# Mutating a helical minibinder against a Nostoc pentapeptide repeat protein

The target, a pentapeptide repeat-containing protein from Nostoc, or possibly one domain of it: MTPRVLKQTEINLLWQNLDSAKGKEYSLARIQALEKLVKAGESLASRDFRNTDLSSAKLRGADLRGADLSGAKLRNTDLRNTDLSSAKLSGADLSGADLSGADLRYAKNPTPEQVKSANSWKEAEYDEDFRTKLGLPPELAK

The starting binder, 64 residues long: LSGLPPEERAVVSRAIRRRIAAVSKLIRALFRRFPGDVELKEELIEIQESLDEIGDALDEIDRQ

Computed backbone of the complex, before any changes:
């Protein structure tokens, strides 16, 4: 049985580990800390991940609102049900990432080619204008 | 679900996934609104885990 106090202490340690990680290359330690923070419901909003290798990270459900992912490597990253609204995506590599249920409304500088390189890209949310560029029909009323 | 023709299965699967995404969006809004409420966060994590399990089941069905 894990007490609630211990869980908060673990969360604090994960943030310390993440903040102490250096470099932009692939880092298992960075990936593991991020995955645990996301699982715990912690927000990654507005964080700077420019040119950072986050490949294969399990970020399902993550709050990445306004995060700077410019040039980030997100190959094969699990982004299902993430909030990427207002995130900066210029030059990000989404090849093989899973975008099912992801929210990319107001995302900055995505391209159709970038988004279409991801899996399940048709199942993400986009601005009306960008849906047209992707060749998607209008969203269903609900 | 797996008994439906592939085209009909995809429609049903997509509809369920849209509902999962909508609830997940609400969960994130609640994390933002009540960031210090540890008990609420634990409940929301459990709900999200259940939604993830449903999504995983749909993934398995879609592969058949």
């Amino acid at each position: 049985m894990t007490p609630r106090v211990l869980k908060q202490t673990e969360i604090n340690l994960l943030w310390q580990n993440l903040d102490s990680a250096k470099g932009k290359e692939y880092s298992l330690a960075r990936i593991q800390a991020l995955e645990k923070l996301v699982k715990a419901g912690e927000s990654l909003a507005s964080r700077d991940f420019r040119n950072t290798d986050l490949s294969s990270a399990k970020l399902r459900g993550a709050d990445l609102r306004g995060a700077d992912l410019s040039g980030a490597k997100l190959r094969n990253t699990d982004l299902r049900n993430t909030d990427l609204s207002s995130a900066k995506l210029s030059g990000a590599d989404l090849s093989g990432a899973d975008l099912s249920g992801a929210d990319l409304r107001y995302a900055k500088n995505p391209t159709p080619e970038q988004v279409k390189s991801a899996n399940s890209w048709k199942e993400a949310e986009y601005d009306e204008d960008f849906r047209t560029k992707l060749g998607l029909p209008p969203e269903l009323a609900k | 679900l797996s008994g439906l023709p592939p085209e009909e299965r995809a429609v049903v699967s997509r509809a369920i996934r849209r509902r999962i995404a909508a609830v997940s969006k609400l969960i994130r809004a609640l994390f933002r609104r009540f960031p210090g409420d540890v008990e609420l966060k634990e409940e929301l994590i459990e709900i999200q885990e259940s939604l993830d399990e449903i999504g995983d089941a749909l993934d398995e069905i879609d592969r058949q």

The binder lays two helices across a site made mostly of loops. Its first helix faces target Asp63, Arg65, Asn81 and Asp83, and its second runs past target Ala40, Glu42, Arg60 and Arg80. All structures here are predicted, and every outcome is computed from them rather than measured.

## Variant 1: position 28

The binder receives isoleucine in place of Arg28, a first-helix residue that rests against target Asp63 and Asp83 and hydrogen-bonds to the backbone of Asn81. The modelled interaction gets much stronger, making this the current lead.

Ile28 packs against Asp63, and binder Ser24 now bonds to the Asn81 backbone. A compact side chain may let the helix settle better, even beside acidic residues.

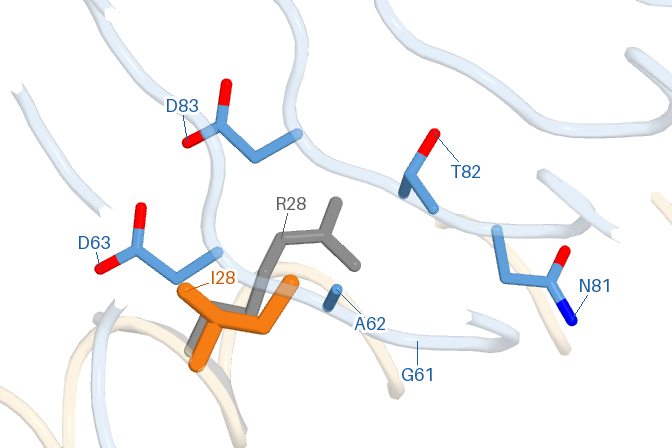
Isoleucine (orange) in place of Arg28 (gray), with target residues including Asp63, Asn81 and Asp83 in blue. The close-ups each come from a single predicted structure, whose polar contacts are dashed; some don't hold up in repeat predictions, and the text doesn't count them.

## Variant 2: positions 27 and 55

This variant has alanine in place of Ile27, which makes no steady target contact, and glutamate in place of Gly55, which grazes target Arg60 from the second helix. The modelled interaction gets stronger, and both mutations are carried forward.

Glu55 lies against target Arg60 and Arg80, forming a salt bridge with Arg60 and a hydrogen bond with Asn81. Ala27 stays out of contact, while binder Arg18 gains a salt bridge to target Glu123. An acid suits the arginine-rich patch, although neither mutation is tested alone.

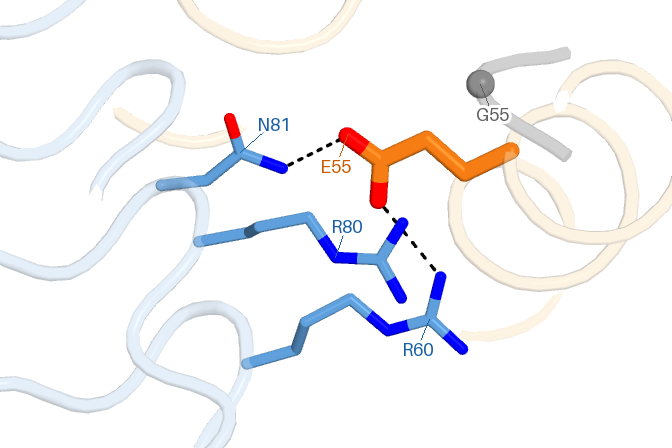
Glutamate in place of Gly55, with target Arg60, Arg80 and Asn81.

## Variant 3: positions 25 and 46

Histidine goes in place of Lys25, which pairs with target Glu125 but sits near the like-charged Arg105. Tryptophan goes in place of Glu46, which has no steady contact. The modelled interaction holds about level, so the current lead stays.

His25 packs against target Asp83 and Asp103 and bonds to the Gly101 backbone, while Trp46 meets target Pro3. These gains may be offset by the salt bridges lost at binder positions 25 and 18.

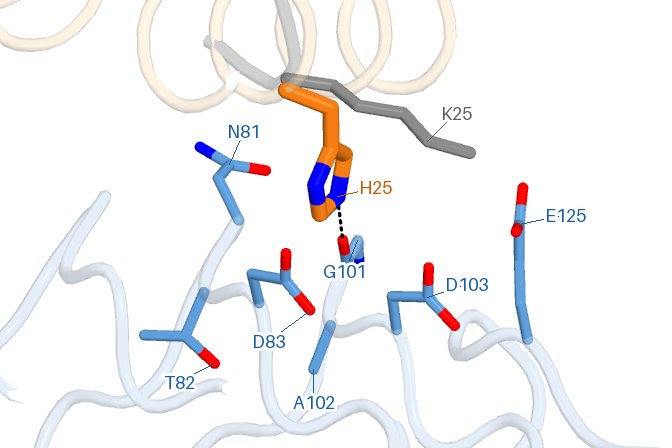
Histidine in place of Lys25, with target Asp83, Gly101, Asp103 and Glu125.

## Variant 4: positions 55 and 59

The mutations are leucine in place of Glu55, which engages target Arg60, Arg80 and Asn81, and glutamate in place of Asp59, which pairs with Arg80. The modelled interaction gets much weaker, and both are dropped.

Leu55 still leans on Arg60 but can form neither a salt bridge nor a side-chain hydrogen bond. Glu59 keeps the Arg80 pairing but approaches the like-charged target Asp98. Either effect could contribute.

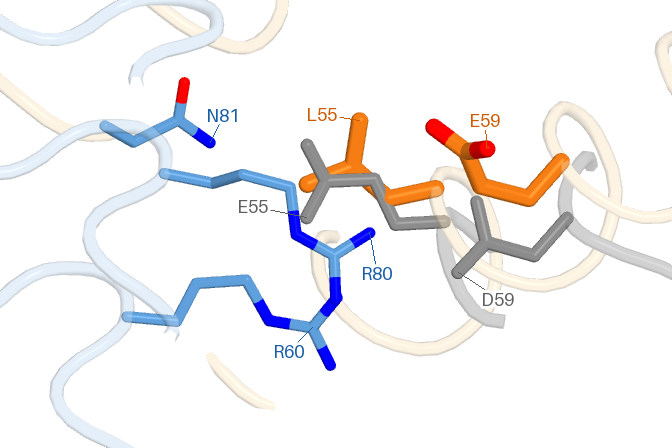
Leucine in place of Glu55 and glutamate in place of Asp59, with target Arg60, Arg80 and Asn81.

## Variant 5: positions 17 and 45

Here the binder has phenylalanine in place of Arg17, which lies near target Arg80, and glutamine in place of Ile45, which packs against target Ala40. A much weaker modelled interaction follows, and the current lead stands.

The prediction finds no reliable placement for the binder, so there are no new contacts to read. Losing the nonpolar packing at 45 is a possible cause, but Phe17 cannot be excluded.

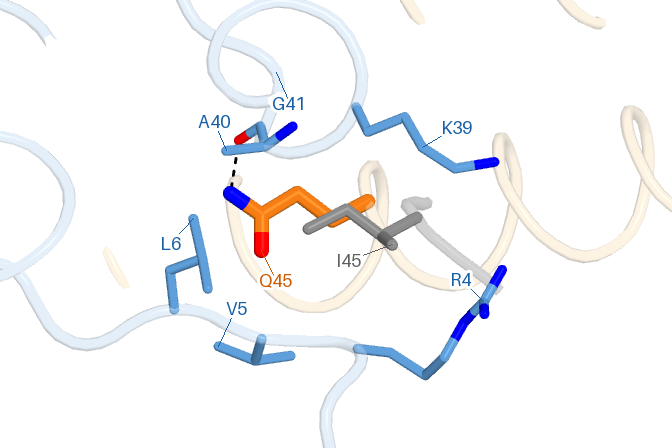
Glutamine in place of Ile45, with target Arg4, Val5, Ala40 and Gly41.

## Variant 6: position 32

The only mutation is tyrosine in place of Arg32. In the current lead, this first-helix arginine forms salt bridges with target Asp63 and Asp83 while lying against Arg65. The modelled interaction gets weaker, so arginine stays.

Tyr32 retains just the packing against Arg65. Pairing with the aspartates apparently outweighs the cost of a positive neighbour.

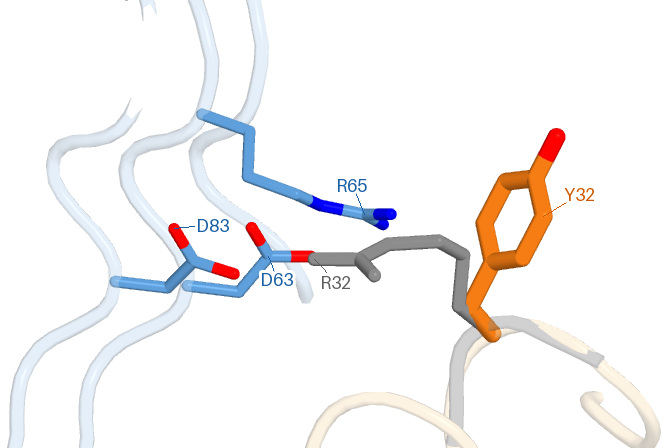
Tyrosine in place of Arg32, with target Asp63, Arg65 and Asp83.

## Variant 7: position 38

This variant puts leucine in place of Val38, a second-helix residue without a steady target contact. The modelled interaction is essentially unchanged, and valine is kept.

Leu38 only brushes target Val5, probably too lightly to matter.

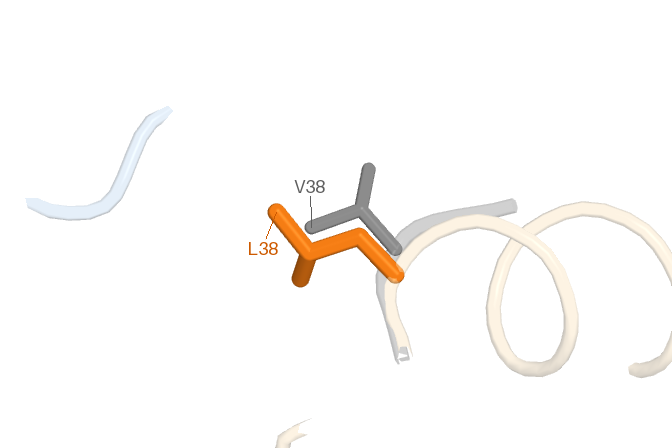
Leucine in place of Val38, with no target residue near enough to be drawn.

## Variant 8: positions 20, 29 and 31

The first helix takes valine in place of Ile20, asparagine in place of Ala29 and asparagine in place of Phe31. Ile20 grazes target Asn81, Ala29 has no steady contact, and Phe31 packs against target Gly41. The modelled interaction gets stronger, and this becomes the current lead.

Asn31 hydrogen-bonds to the Gly41 backbone, while Val20 and Asn29 only skim Asn81 and Asp83, respectively. Binder Ile45 gains packing on Gly41, although Ser24 loses its bond to Asn81 and Glu55 its packing on Arg80. Glycine leaves its backbone accessible, which may suit a small polar partner, but the gain belongs to the mutations as a set.

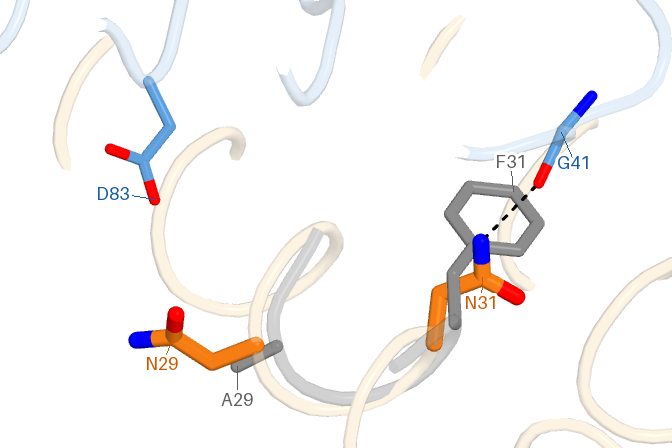
Asparagine in place of both Phe31 and Ala29, with target Gly41 and Asp83.

## Variant 9: positions 20, 46 and 55

This variant combines isoleucine in place of Val20, alanine in place of Glu46 and arginine in place of Glu55. Val20 and Glu46 lightly touch target Asn81 and Arg4, respectively, while Glu55 bonds to Arg60 and Asn81. The modelled interaction gets far weaker, and none is retained.

No dependable binding arrangement emerges. Arg55 would put a positive charge beside target Arg60 and Arg80, making repulsion a plausible but unisolated cause.

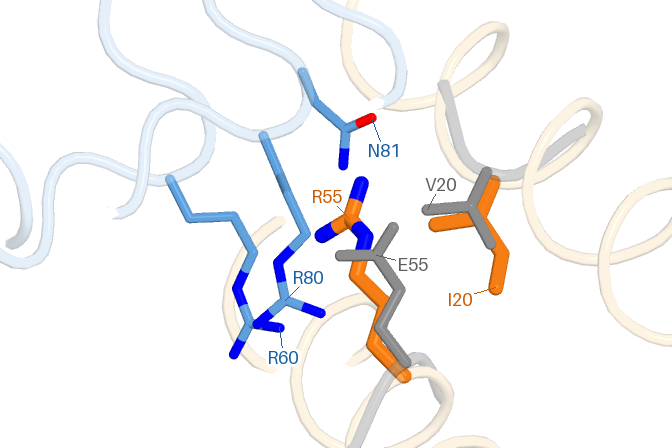
Arginine in place of Glu55 and isoleucine in place of Val20, laid onto the current lead's pose, with target Arg60, Arg80 and Asn81.

## Variant 10: position 38

The binder gets phenylalanine in place of Val38, which now just reaches target Val5. Little changes in the modelled interaction, and the current lead remains.

The ring makes the same faint contact. As with leucine, extra bulk seems to offer little at this edge of the site.

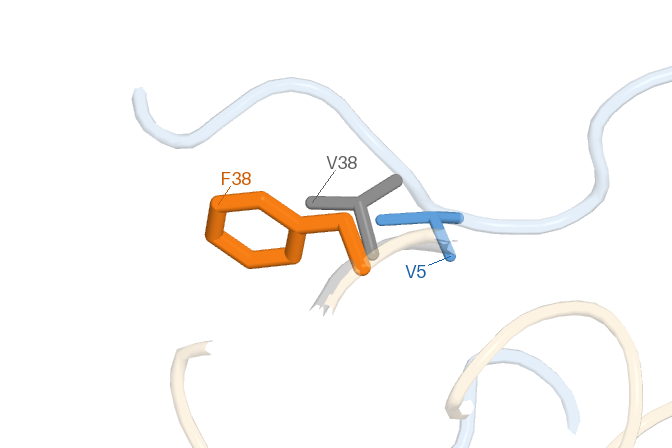
Phenylalanine in place of Val38, with target Val5.

## Variant 11: position 32

Glutamate in place of Arg32 reverses the charge of the residue that pairs with target Asp63 and Asp83. The modelled interaction gets weaker, and the mutation is set aside.

Glu32 forms a salt bridge with target Arg65 but gives up the aspartates. Binder Ile28 and Glu49 also lose packing on target Gly61 and Arg4, respectively. This patch seems to behave as an acidic one despite Arg65.

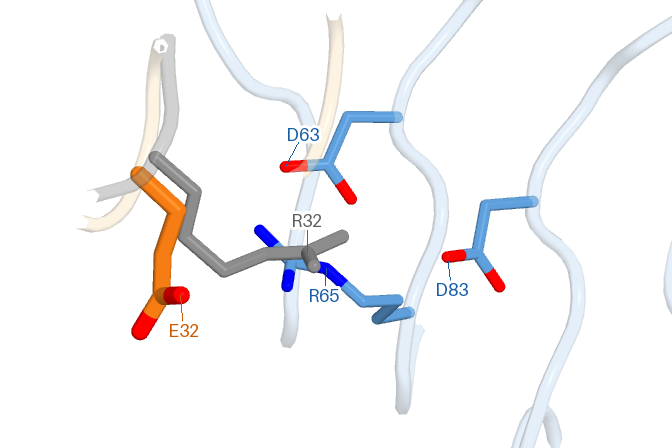
Glutamate in place of Arg32, with target Asp63, Arg65 and Asp83.

## Variant 12: positions 26, 57 and 62

The mutations are alanine in place of Leu26, glutamate in place of Ala57 and methionine in place of Asp62, all at positions without steady target contacts. The modelled interaction stays about the same, and they are not adopted.

The replacements do not engage the target either, which likely explains the indifference.

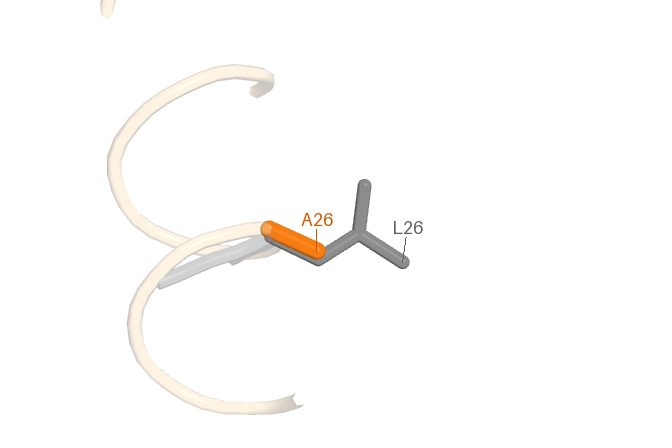
Alanine in place of Leu26, with no target residue within drawing range.

## Variant 13: positions 32 and 49

This variant has glutamine in place of Arg32, the partner of target Asp63 and Asp83, and asparagine in place of Glu49, which packs and pairs with target Arg4. The result is a weaker modelled interaction, so the current lead holds.

Gln32 hydrogen-bonds to target Asp63 and Arg65, and Asn49 to target Lys39. Neutral hydrogen bonds may be poor substitutes for the lost salt bridges.

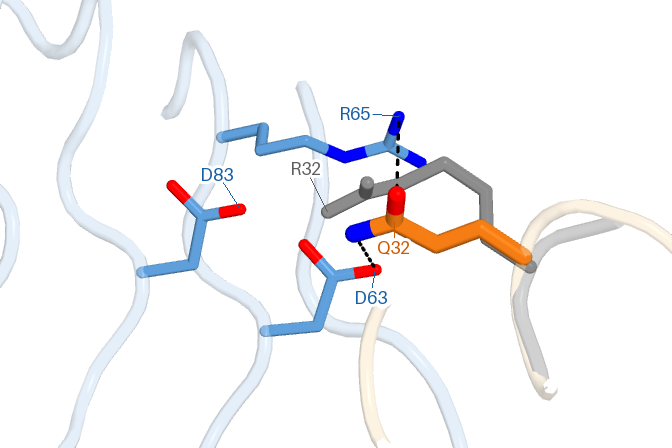
Glutamine in place of Arg32, with target Asp63, Arg65 and Asp83.

## Variant 14: positions 28, 31 and 55

The binder takes arginine in place of Ile28, phenylalanine in place of Asn31 and aspartate in place of Glu55. Ile28 packs against target Gly61, Asp63 and Asp83, Asn31 bonds to the Gly41 backbone, and Glu55 holds Arg60 and Asn81. The modelled interaction gets much weaker, and the set is discarded.

Arg28 pairs with Asp83 and bonds to the Gly61 and Asn81 backbones, yet variant 1 favored isoleucine here. Phe31 trades a hydrogen bond for packing. Asp55 keeps Asn81 but loses Arg60, perhaps because it is shorter. All may contribute.

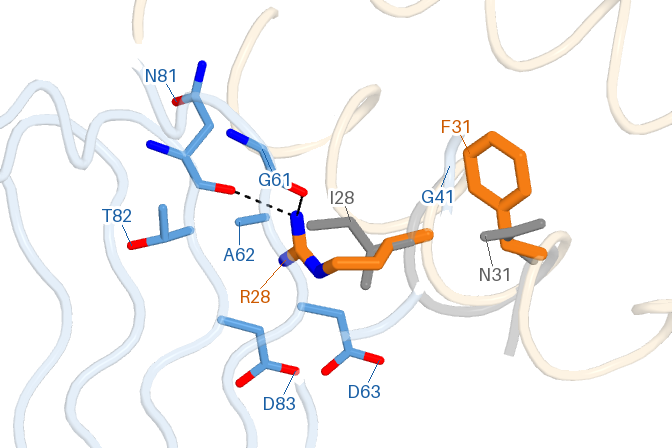
Arginine in place of Ile28 and phenylalanine in place of Asn31, with target Gly41, Gly61, Asp63, Asn81 and Asp83.

## Variant 15: position 49

Glutamine goes in place of Glu49, the second-helix partner of target Arg4. The modelled interaction shows no real change, and glutamate stays.

Gln49 has no steady target contact, so the Arg4 salt bridge appears dispensable. This points toward position 32 as the problem in variant 13, though asparagine at 49 is never tested alone.

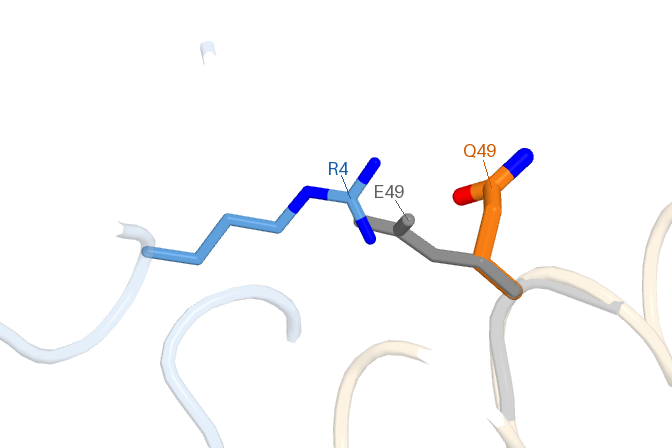
Glutamine in place of Glu49, with target Arg4.

## Variant 16: positions 32, 45 and 52

Tyrosine goes in place of each of Arg32, Ile45 and Asp52. Arg32 pairs with target Asp63 and Asp83, Ile45 packs against Arg4, Ala40 and Gly41, and Asp52 pairs with Arg60. The modelled interaction gets far weaker, leaving the current lead unchanged.

Tyr32 rests on target Arg65, Tyr45 shifts to Val5 and Lys39, and Tyr52 packs against Arg60 and bonds to its backbone. The salt bridges at 32 and 52 disappear, as does binder Asn31's bond to Gly41. Tyr32 alone was less costly in an earlier lead, suggesting that the other rings add to the loss.

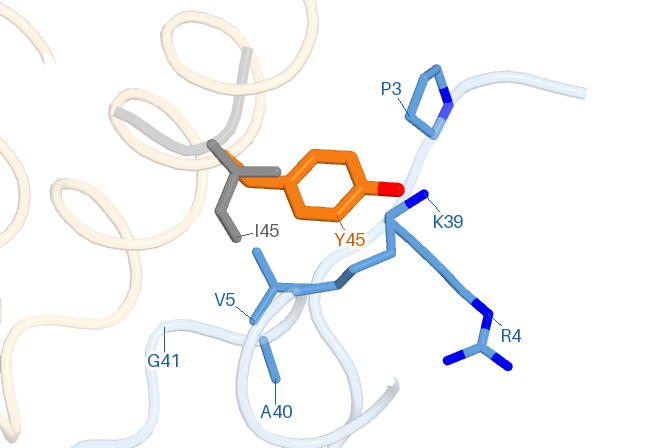
Tyrosine in place of Ile45, with target Arg4, Val5, Lys39, Ala40 and Gly41.

## The resulting design

Variant 8 is the best overall, carrying Val20, Ala27, Ile28, Asn29, Asn31 and Glu55. Its interface is confidently predicted, and its modelled interaction is much stronger than the starting binder's.

Its sequence: LSGLPPEERAVVSRAIRRRVAAVSKLAINLNRRFPGDVELKEELIEIQESLDEIEDALDEIDRQ

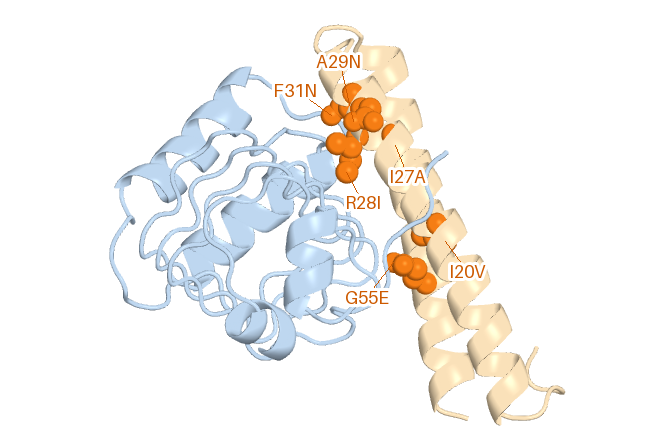
The whole final complex, with the target pale blue, the binder pale orange and side chains that differ from the start as orange spheres.

## What this target wants

The clearest predicted preferences lie at target Asp63 and Asp83: a compact isoleucine at binder position 28 and an arginine at 32 to pair with the acids. Arginine at 28 is disfavored, as are tyrosine, glutamate and probably glutamine at 32.

Facing target Arg60 and Arg80, the predictions favor an acidic second helix with Asp52, Glu55, Asp56 and Asp59. Around target Ala40 and Gly41, they favor nonpolar Ile45 and hydrogen-bonding Asn31. This evidence is less direct, since Asp56 is never mutated and the others change only in combination. It still argues against leucine, arginine or aspartate at 55, glutamine or tyrosine at 45, and tyrosine at 52.

Extra bulk at 38, the charge at 49 and the mutations at 26, 57 and 62 make little predicted difference. The models favor preserving the charge pairs at the heart of the site over adding contacts at its rim.